Designing a small binder for a RelE/ParE family toxin

The site on this target mixes three kinds of chemistry: a strand with backbone groups available for hydrogen bonding, greasy side chains that favor burial, and charged helix surfaces that need water or polar partners. A binder has to accommodate all three while holding its own fold. The target is a type II toxin-antitoxin system RelE/ParE family toxin from the DPANN group, possibly just one domain of it.

Target sequence: MSISRIIRVIFAEEAEQEYQKLLEIVKNEKEKAMSNSENQKLLKSIDEKIERLKYAPDSGIQIPKKLFPSKYLTTYEINNLWKMNLFNYWRLIYTLRGDKVEVLCVVLDLIDHPTYNKIFGYRKF

Starting binder, 64 residues: MDLAKMSTRELLEVLEELDRKGVSVVEIDFGSGPPSYLVFYEGETTLMSQKEFERFAEEILRMR

Computed backbone of the complex, before any changes:
Amino acid sequence: MSISRIIRVIFAEEAEQEYQKLLEIVKNEKEKAMSNSENQKLLKSIDEKIERLKYAPDSGIQIPKKLFPSKYLTTYEINNLWKMNLFNYWRLIYTLRGDKVEVLCVVLDLIDHPTYNKIFGYRKF
Amino acid sequence: MDLAKMSTRELLEVLEELDRKGVSVVEIDFGSGPPSYLVFYEGETTLMSQKEFERFAEEILRMR
């Protein structure tokens, strides 16, 4: 038995807005017969990481608690924060909740590299 | 198929059978509406509504 618990992926409002925006952009590109665009590569990368969360929700890079950006602390009650690298230096930011029966992967942000640097800043440890 | 009436164990069994037939699926909850299903099959990725996914899953399970 390779599946022992339910994995659910939940998009927080900002992440949903980014994902839906990208879906619409890619839809329009495909209607114009564009292929292999940067947007299409980004969407594919996001979908692949979402699938990865199904099999290994803790496969991202865990961010130490002392480095949690205030953005996520002021909006959510979190005790863990993770990131995954996406195409072209974008990041998927998520937190895990749940128990032995059901794991919730809450996708908090889909952000480009400049936005990631702004949110996380430079902290060297 | 009616996902809303399935127990956790029934759902796990369906997901495992779909996996054996080459279907990977992730339920995605958007805050703005009902859940969607991101389906990976035969090298393609499709975002489906619940009804679309139920029909797709029934078709896959009947064929194999």
């Amino acid at each position: 038995m390779s599946i022992s618990r339910i994995i659910r992926v939940i998009f927080a409002e900002e992440a949903e807005q980014e994902y839906q925006k990208l879906l619409e952009i890619v839809k329009n590109e495909k209607e114009k017969a564009m292929s292999n665009s940067e947007n299409q590569k980004l969407l594919k990368s996001i979908d692949e990481k979402i699938e990865r969360l199904k099999y290994a929700p803790d496969s991202g890079i865990q961010i130490p608690k002392k480095l949690f950006p205030s953005k996520y602390l002021t909006t959510y009650e979190i005790n863990n924060l993770w990131k995954m690298n996406l195409f072209n230096y974008w990041r998927l930011i998520y937190t895990l909740r749940g128990d032995k029966v059901e794991v919730l992967c809450v996708v908090l942000d889909l952000i480009d590299h400049p936005t990631y640097n702004k949110i996380f800043g430079y902290r060297k440890f | 198929m009616d996902l809303a009436k399935m127990s956790t164990r029934e759902l796990l069994e369906v997901l495992e059978e779909l996996d054996r037939k080459g279907v990977s699926v992730v339920e995605i909850d958007f805050g703005s509406g009902p859940p969607s299903y991101l389906v990976f099959y035969e090298g393609e990725t499709t975002l489906m509504s619940q009804k679309e996914f139920e029909r797709f899953a029934e078709e896959i399970l009947r064929m194999r």

Every complex described here is a computer model, and every binding outcome is a prediction rather than a measurement. Replacements are always in the binder, and each design is built on, and compared with, the best design so far.

1. Binder E27, in the first strand, forms a salt bridge with target R8 and pairs its backbone with target V9. Would you expect E27D to help this binder engage the target? Result: No, it should hinder engagement severely, and it is dropped. No reliable bound arrangement emerges. The shorter aspartate may struggle to reach R8, and it generally suits strands less well.

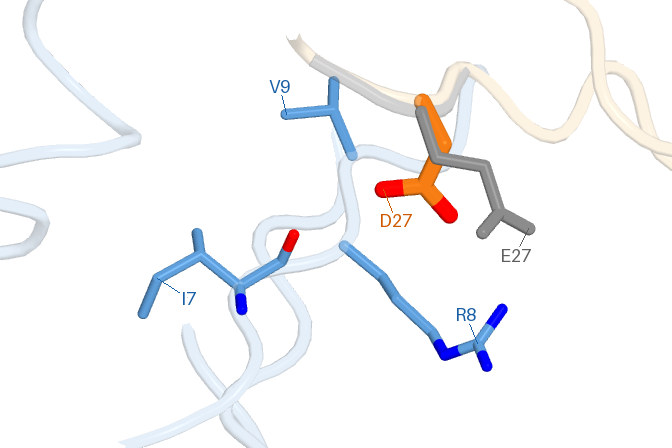
E27D overlaid on the earlier pose near target I7, R8 and V9, with the old side chain gray, the new one orange and target residues blue. The close-ups each come from a single predicted structure, whose polar contacts are dashed; the text counts only contacts that most of the models share.

2. Binder V25, in the same strand, hydrogen-bonds through its backbone to target K54. Would V25Q disrupt binding? Result: Yes, predicted binding is badly disrupted, so valine stays. The model cannot place the binder with confidence. Glutamine has the same backbone groups, so the loss may come from valine's role in shaping the strand.

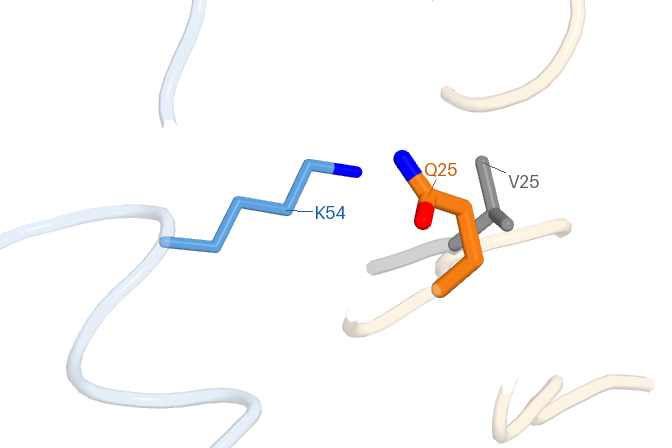
V25Q overlaid on the earlier pose beside target K54.

3. Binder L47, in the third strand, only grazes target Y19 and L23. How is binding affected by L47V? Result: Negatively, in the prediction, and leucine is retained. Valine rests against target L23, but binder L12 loses contact with target I3, and binder I28 with target I50. The smaller side chain may shift packing elsewhere in the interface.

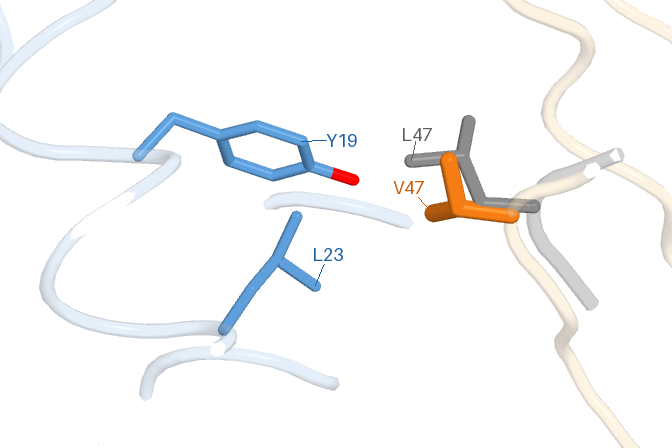
L47V with target Y19 and L23.

4. Binder D29, in the first strand, pairs its backbone with target V9 and F11 and lies against target I10. Should D29L help engagement? Result: Yes, it is predicted to help, and this becomes the best design so far. Leucine makes the same contacts. It probably suits a strand better than aspartate does, and it removes a negative charge from beside the nonpolar I10.

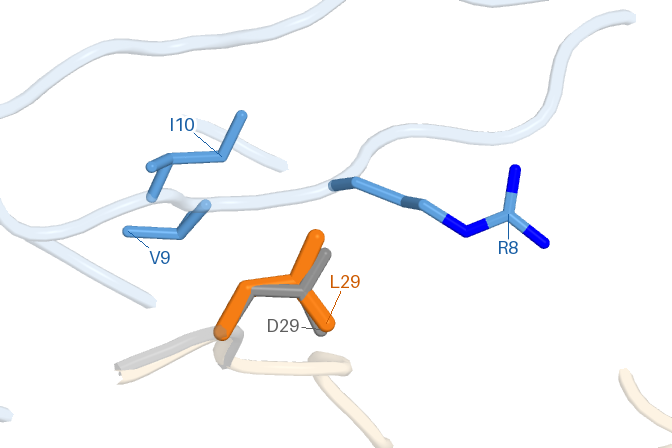
D29L with target R8, V9 and I10.

5. Binder I28 touches target F11 and I50, binder F30 touches target F11, E16 and Y19, and binder T45 touches target D47. Would I28K/F30L/T45I disrupt binding? Result: Yes, modelled binding suffers greatly, and all three are discarded. No dependable complex is found. Putting lysine's charge into a greasy patch and giving up an aromatic ring are both plausible causes, but the effects cannot be separated.

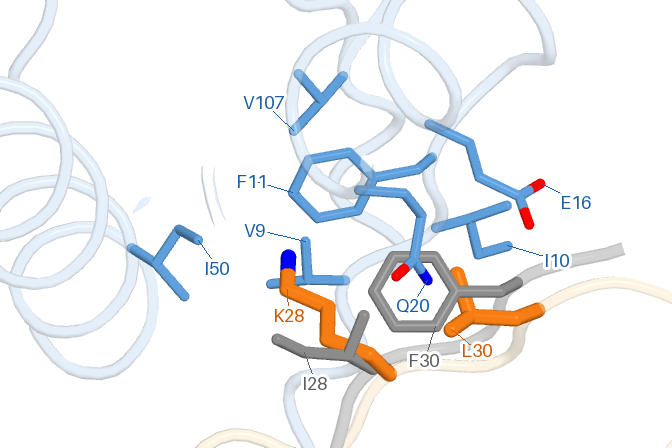
I28K and F30L overlaid on the earlier pose near target F11, E16 and I50.

6. Binder L29 pairs with the backbone of target V9 and F11 and leans on target I10. What does L29K do to binding? Result: Very little, according to the model, so leucine stays. Lysine preserves the pairing and the I10 contact, perhaps using its hydrocarbon stem. This suggests that the earlier gain owes more to losing aspartate than to adding leucine in particular.

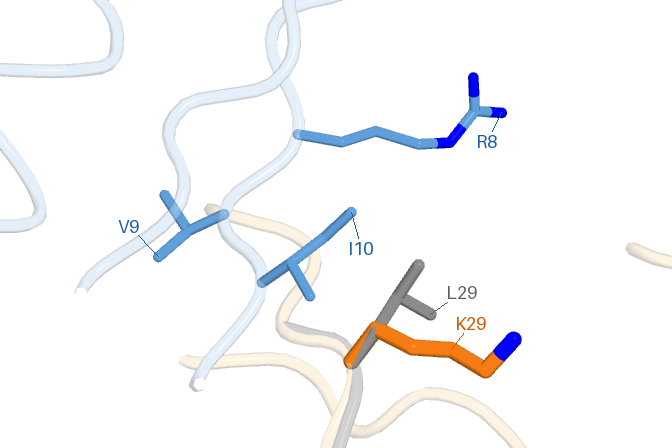
L29K with target R8, V9 and I10.

7. Binder L12, in the first helix, touches target I3 and I6. Binder V25 bonds to target K54, while binder E27 engages target R8 and V9. Would you expect L12Q/V25P/E27V to help? Result: No, it should hinder engagement greatly, and none is kept. The binder's position becomes uncertain. Glutamine makes a greasy contact polar, proline can distort a strand, and valine cannot form the salt bridge, so any of them could contribute.

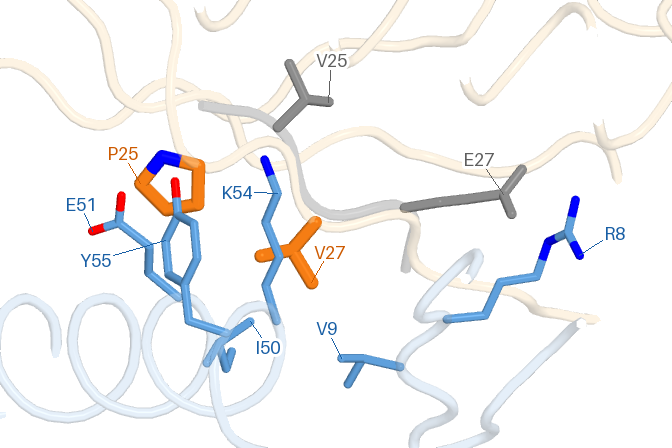
E27V and V25P overlaid on the earlier pose near target R8, V9 and K54.

8. Binder L15, in the first helix, has no lasting contact with the target. Would L15F disrupt binding? Result: No, it enhances predicted binding and joins D29L in the best design so far. Phenylalanine makes no consistent target contact either, so the contacts do not explain the gain. Better packing within the binder is one possibility.

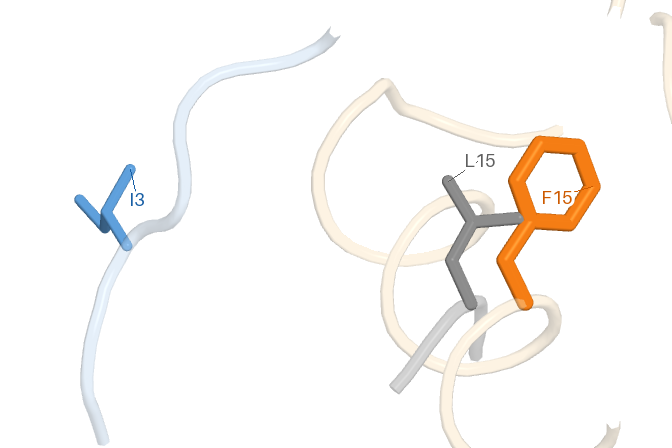
L15F with target I3.

9. Binder V25 supplies a backbone hydrogen bond to target K54. How does binding respond to V25D? Result: Very negatively, in the model, and valine remains. No trustworthy placement is found, despite the opposite charge on K54. Together with V25Q, this suggests that the position needs a nonpolar, strand-favoring side chain.

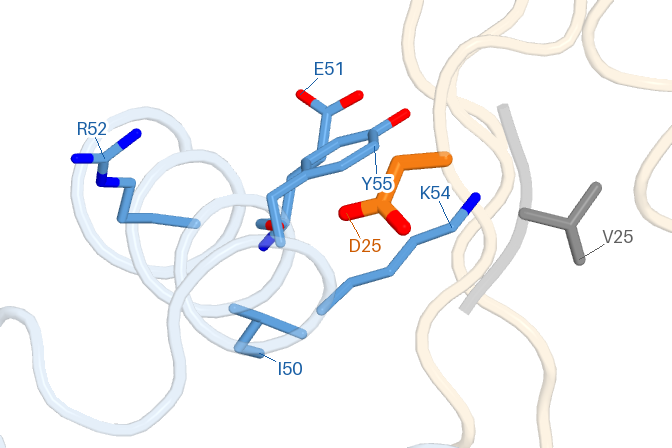
V25D overlaid on the earlier pose near target E51, K54 and Y55.

10. Binder E58, in the second helix, makes no regular target contact. Is E58D likely to help engagement? Result: No, predicted engagement seems unaffected, and the replacement is not adopted. Aspartate keeps the charge and also stays clear of the target. Binder L11 picks up a contact with target I6, without evident benefit.

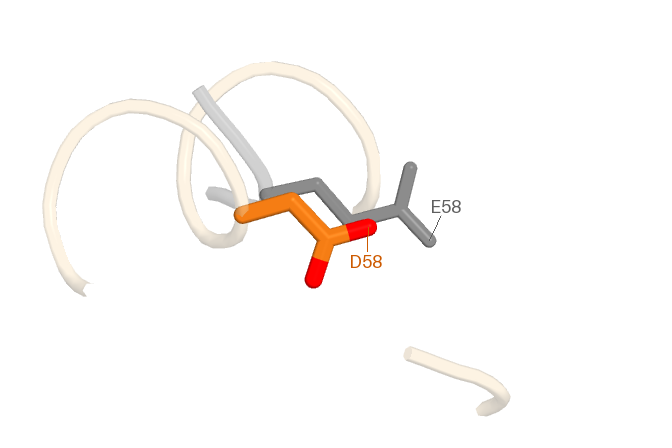
E58D, with no target residue near enough to draw.

11. Binder T8, in the first helix, rests on target I6. Binder S32 in a loop and S36 in the second strand have no persistent target contacts at this stage. Would T8N/S32D/S36K disrupt binding? Result: No, computed binding is enhanced, and all three enter the best design so far. N8 keeps the I6 contact and adds a hydrogen bond to target R8, and binder L11 meets target I6. D32 and K36 make no steady contacts. The new bond may contribute, but no replacement is tested alone.

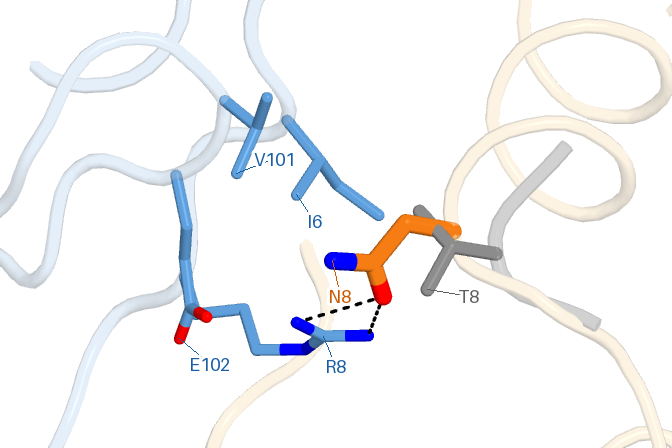
T8N with target I6, R8, V101 and E102.

12. Binder P34 lies in a loop without a stable target contact. How is binding affected by P34E? Result: It isn't, really, as far as the model shows, and proline stays. Glutamate does not engage the target either, and the loop apparently tolerates both added charge and added flexibility.

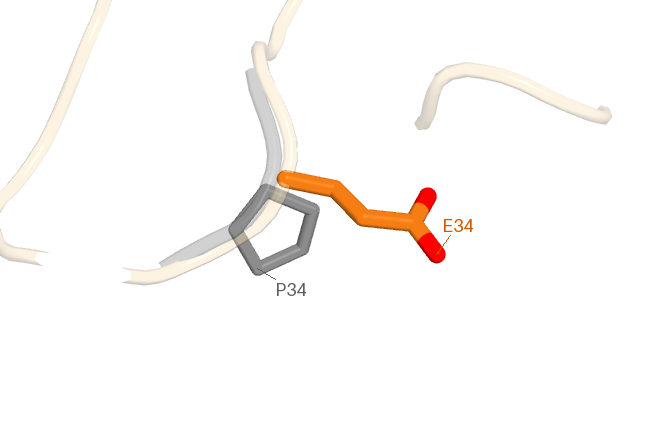
P34E, with no target residue within drawing range.

13. Binder M63, near the chain's end, has no sustained contact with the target. Would you expect M63Q to help? Result: No, modelled engagement is about the same, so methionine is kept. Glutamine is also off the interface, which probably explains why the added polarity matters little.

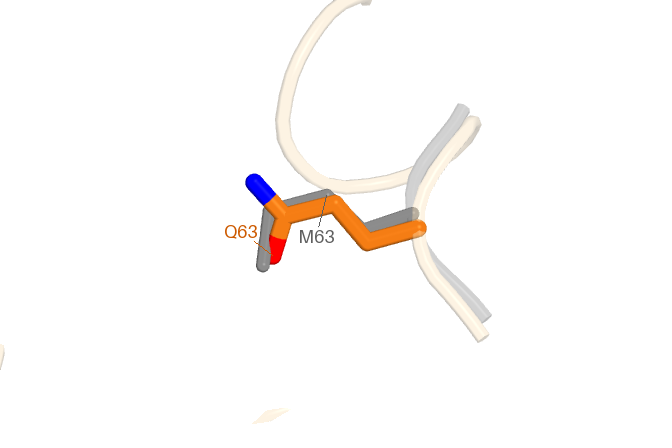
M63Q, with no target residue close enough to show.

14. Binder L38, in the second strand, sits against target D47 and I50. Would L38I disrupt binding? Result: Yes, predicted binding is weakened, and leucine stays. Isoleucine keeps both contacts, but binder I28 trades target I50 for V9, and binder L47 settles against target L23. Branching closer to the backbone may disturb the fit around I50. The I28 contact with I50 is also lost with L47V.

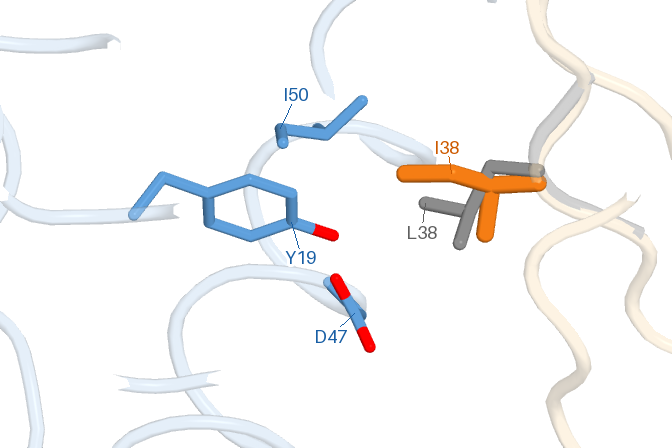
L38I with target Y19, D47 and I50.

15. Binder E17, in the first helix, has no steady partner on the target. What does E17R do to binding? Result: Essentially nothing, by prediction, and it is not carried forward. Arginine finds no partner either, so the charge reversal is probably too remote to matter.

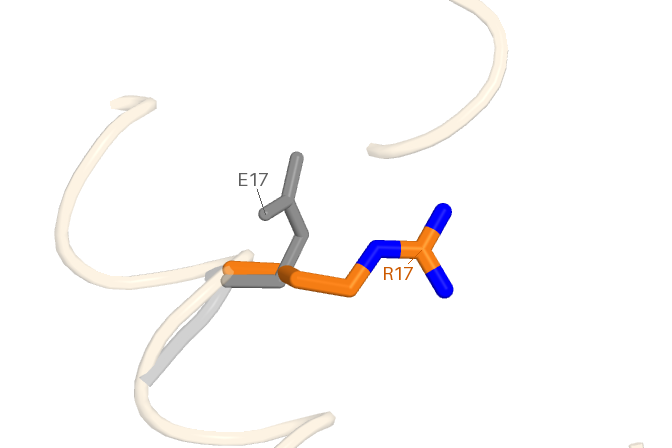
E17R, with no target residue near enough to appear.

16. Binder L29 pairs with target V9 and F11 and contacts target I10. Would you expect L29V to help engagement? Result: No, engagement seems unaffected in the model, and leucine is retained. Valine keeps these contacts, while binder E27 adds packing against target R8 and binder G31 gains backbone pairing with target F11. As with lysine, the position appears tolerant once aspartate is gone.

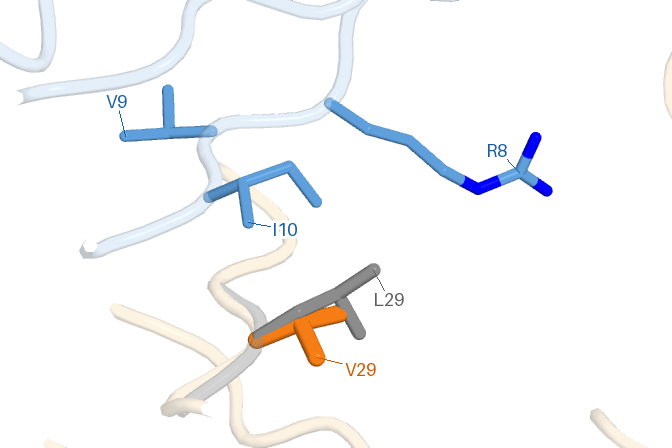
L29V with target R8, V9 and I10.

The best design overall is design 11, carrying T8N/L15F/D29L/S32D/S36K. It is predicted to bind far better than the starting binder, and its interface is modelled with confidence.

Final sequence: MDLAKMSNRELLEVFEELDRKGVSVVEILFGDGPPKYLVFYEGETTLMSQKEFERFAEEILRMR

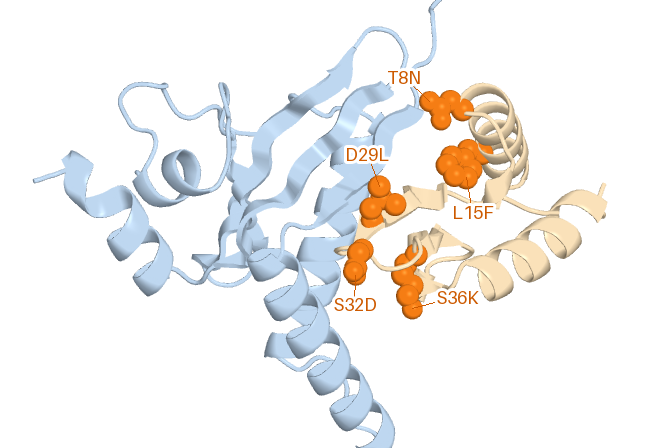
The whole final complex, with the target pale blue, the binder pale orange and side chains that differ from the start as orange spheres.

What does this target want from a binder? The predictions favor a strand that pairs with target V9 and F11 through binder positions 27 and 29. They favor glutamate at 27, reaching target R8, and valine at 25. Position 29 accepts leucine, lysine or valine about equally. At the strand's start, binder S24 hydrogen-bonds to target E51, K54 and Y55, though it is never varied.

Beside this pairing, the favored models place binder V26, I28, F30 and L38 over target V9, F11, Y19 and I50, with leucine preferred to isoleucine at 38 and to valine at 47. Binder L11 and L12 cover target I6. Phenylalanine at 15 is favored for reasons the contacts leave open, and N8, D32 and K36 are supported only as a group. Positions 17, 34, 58 and 63 tolerate the replacements tried.

The predictions argue against aspartate at 25, 27 or 29, glutamine at 25, and packing changes that pull binder I28 away from target I50. They also disfavor I28K/F30L/T45I and L12Q/V25P/E27V, both of which alter several interface residues at once.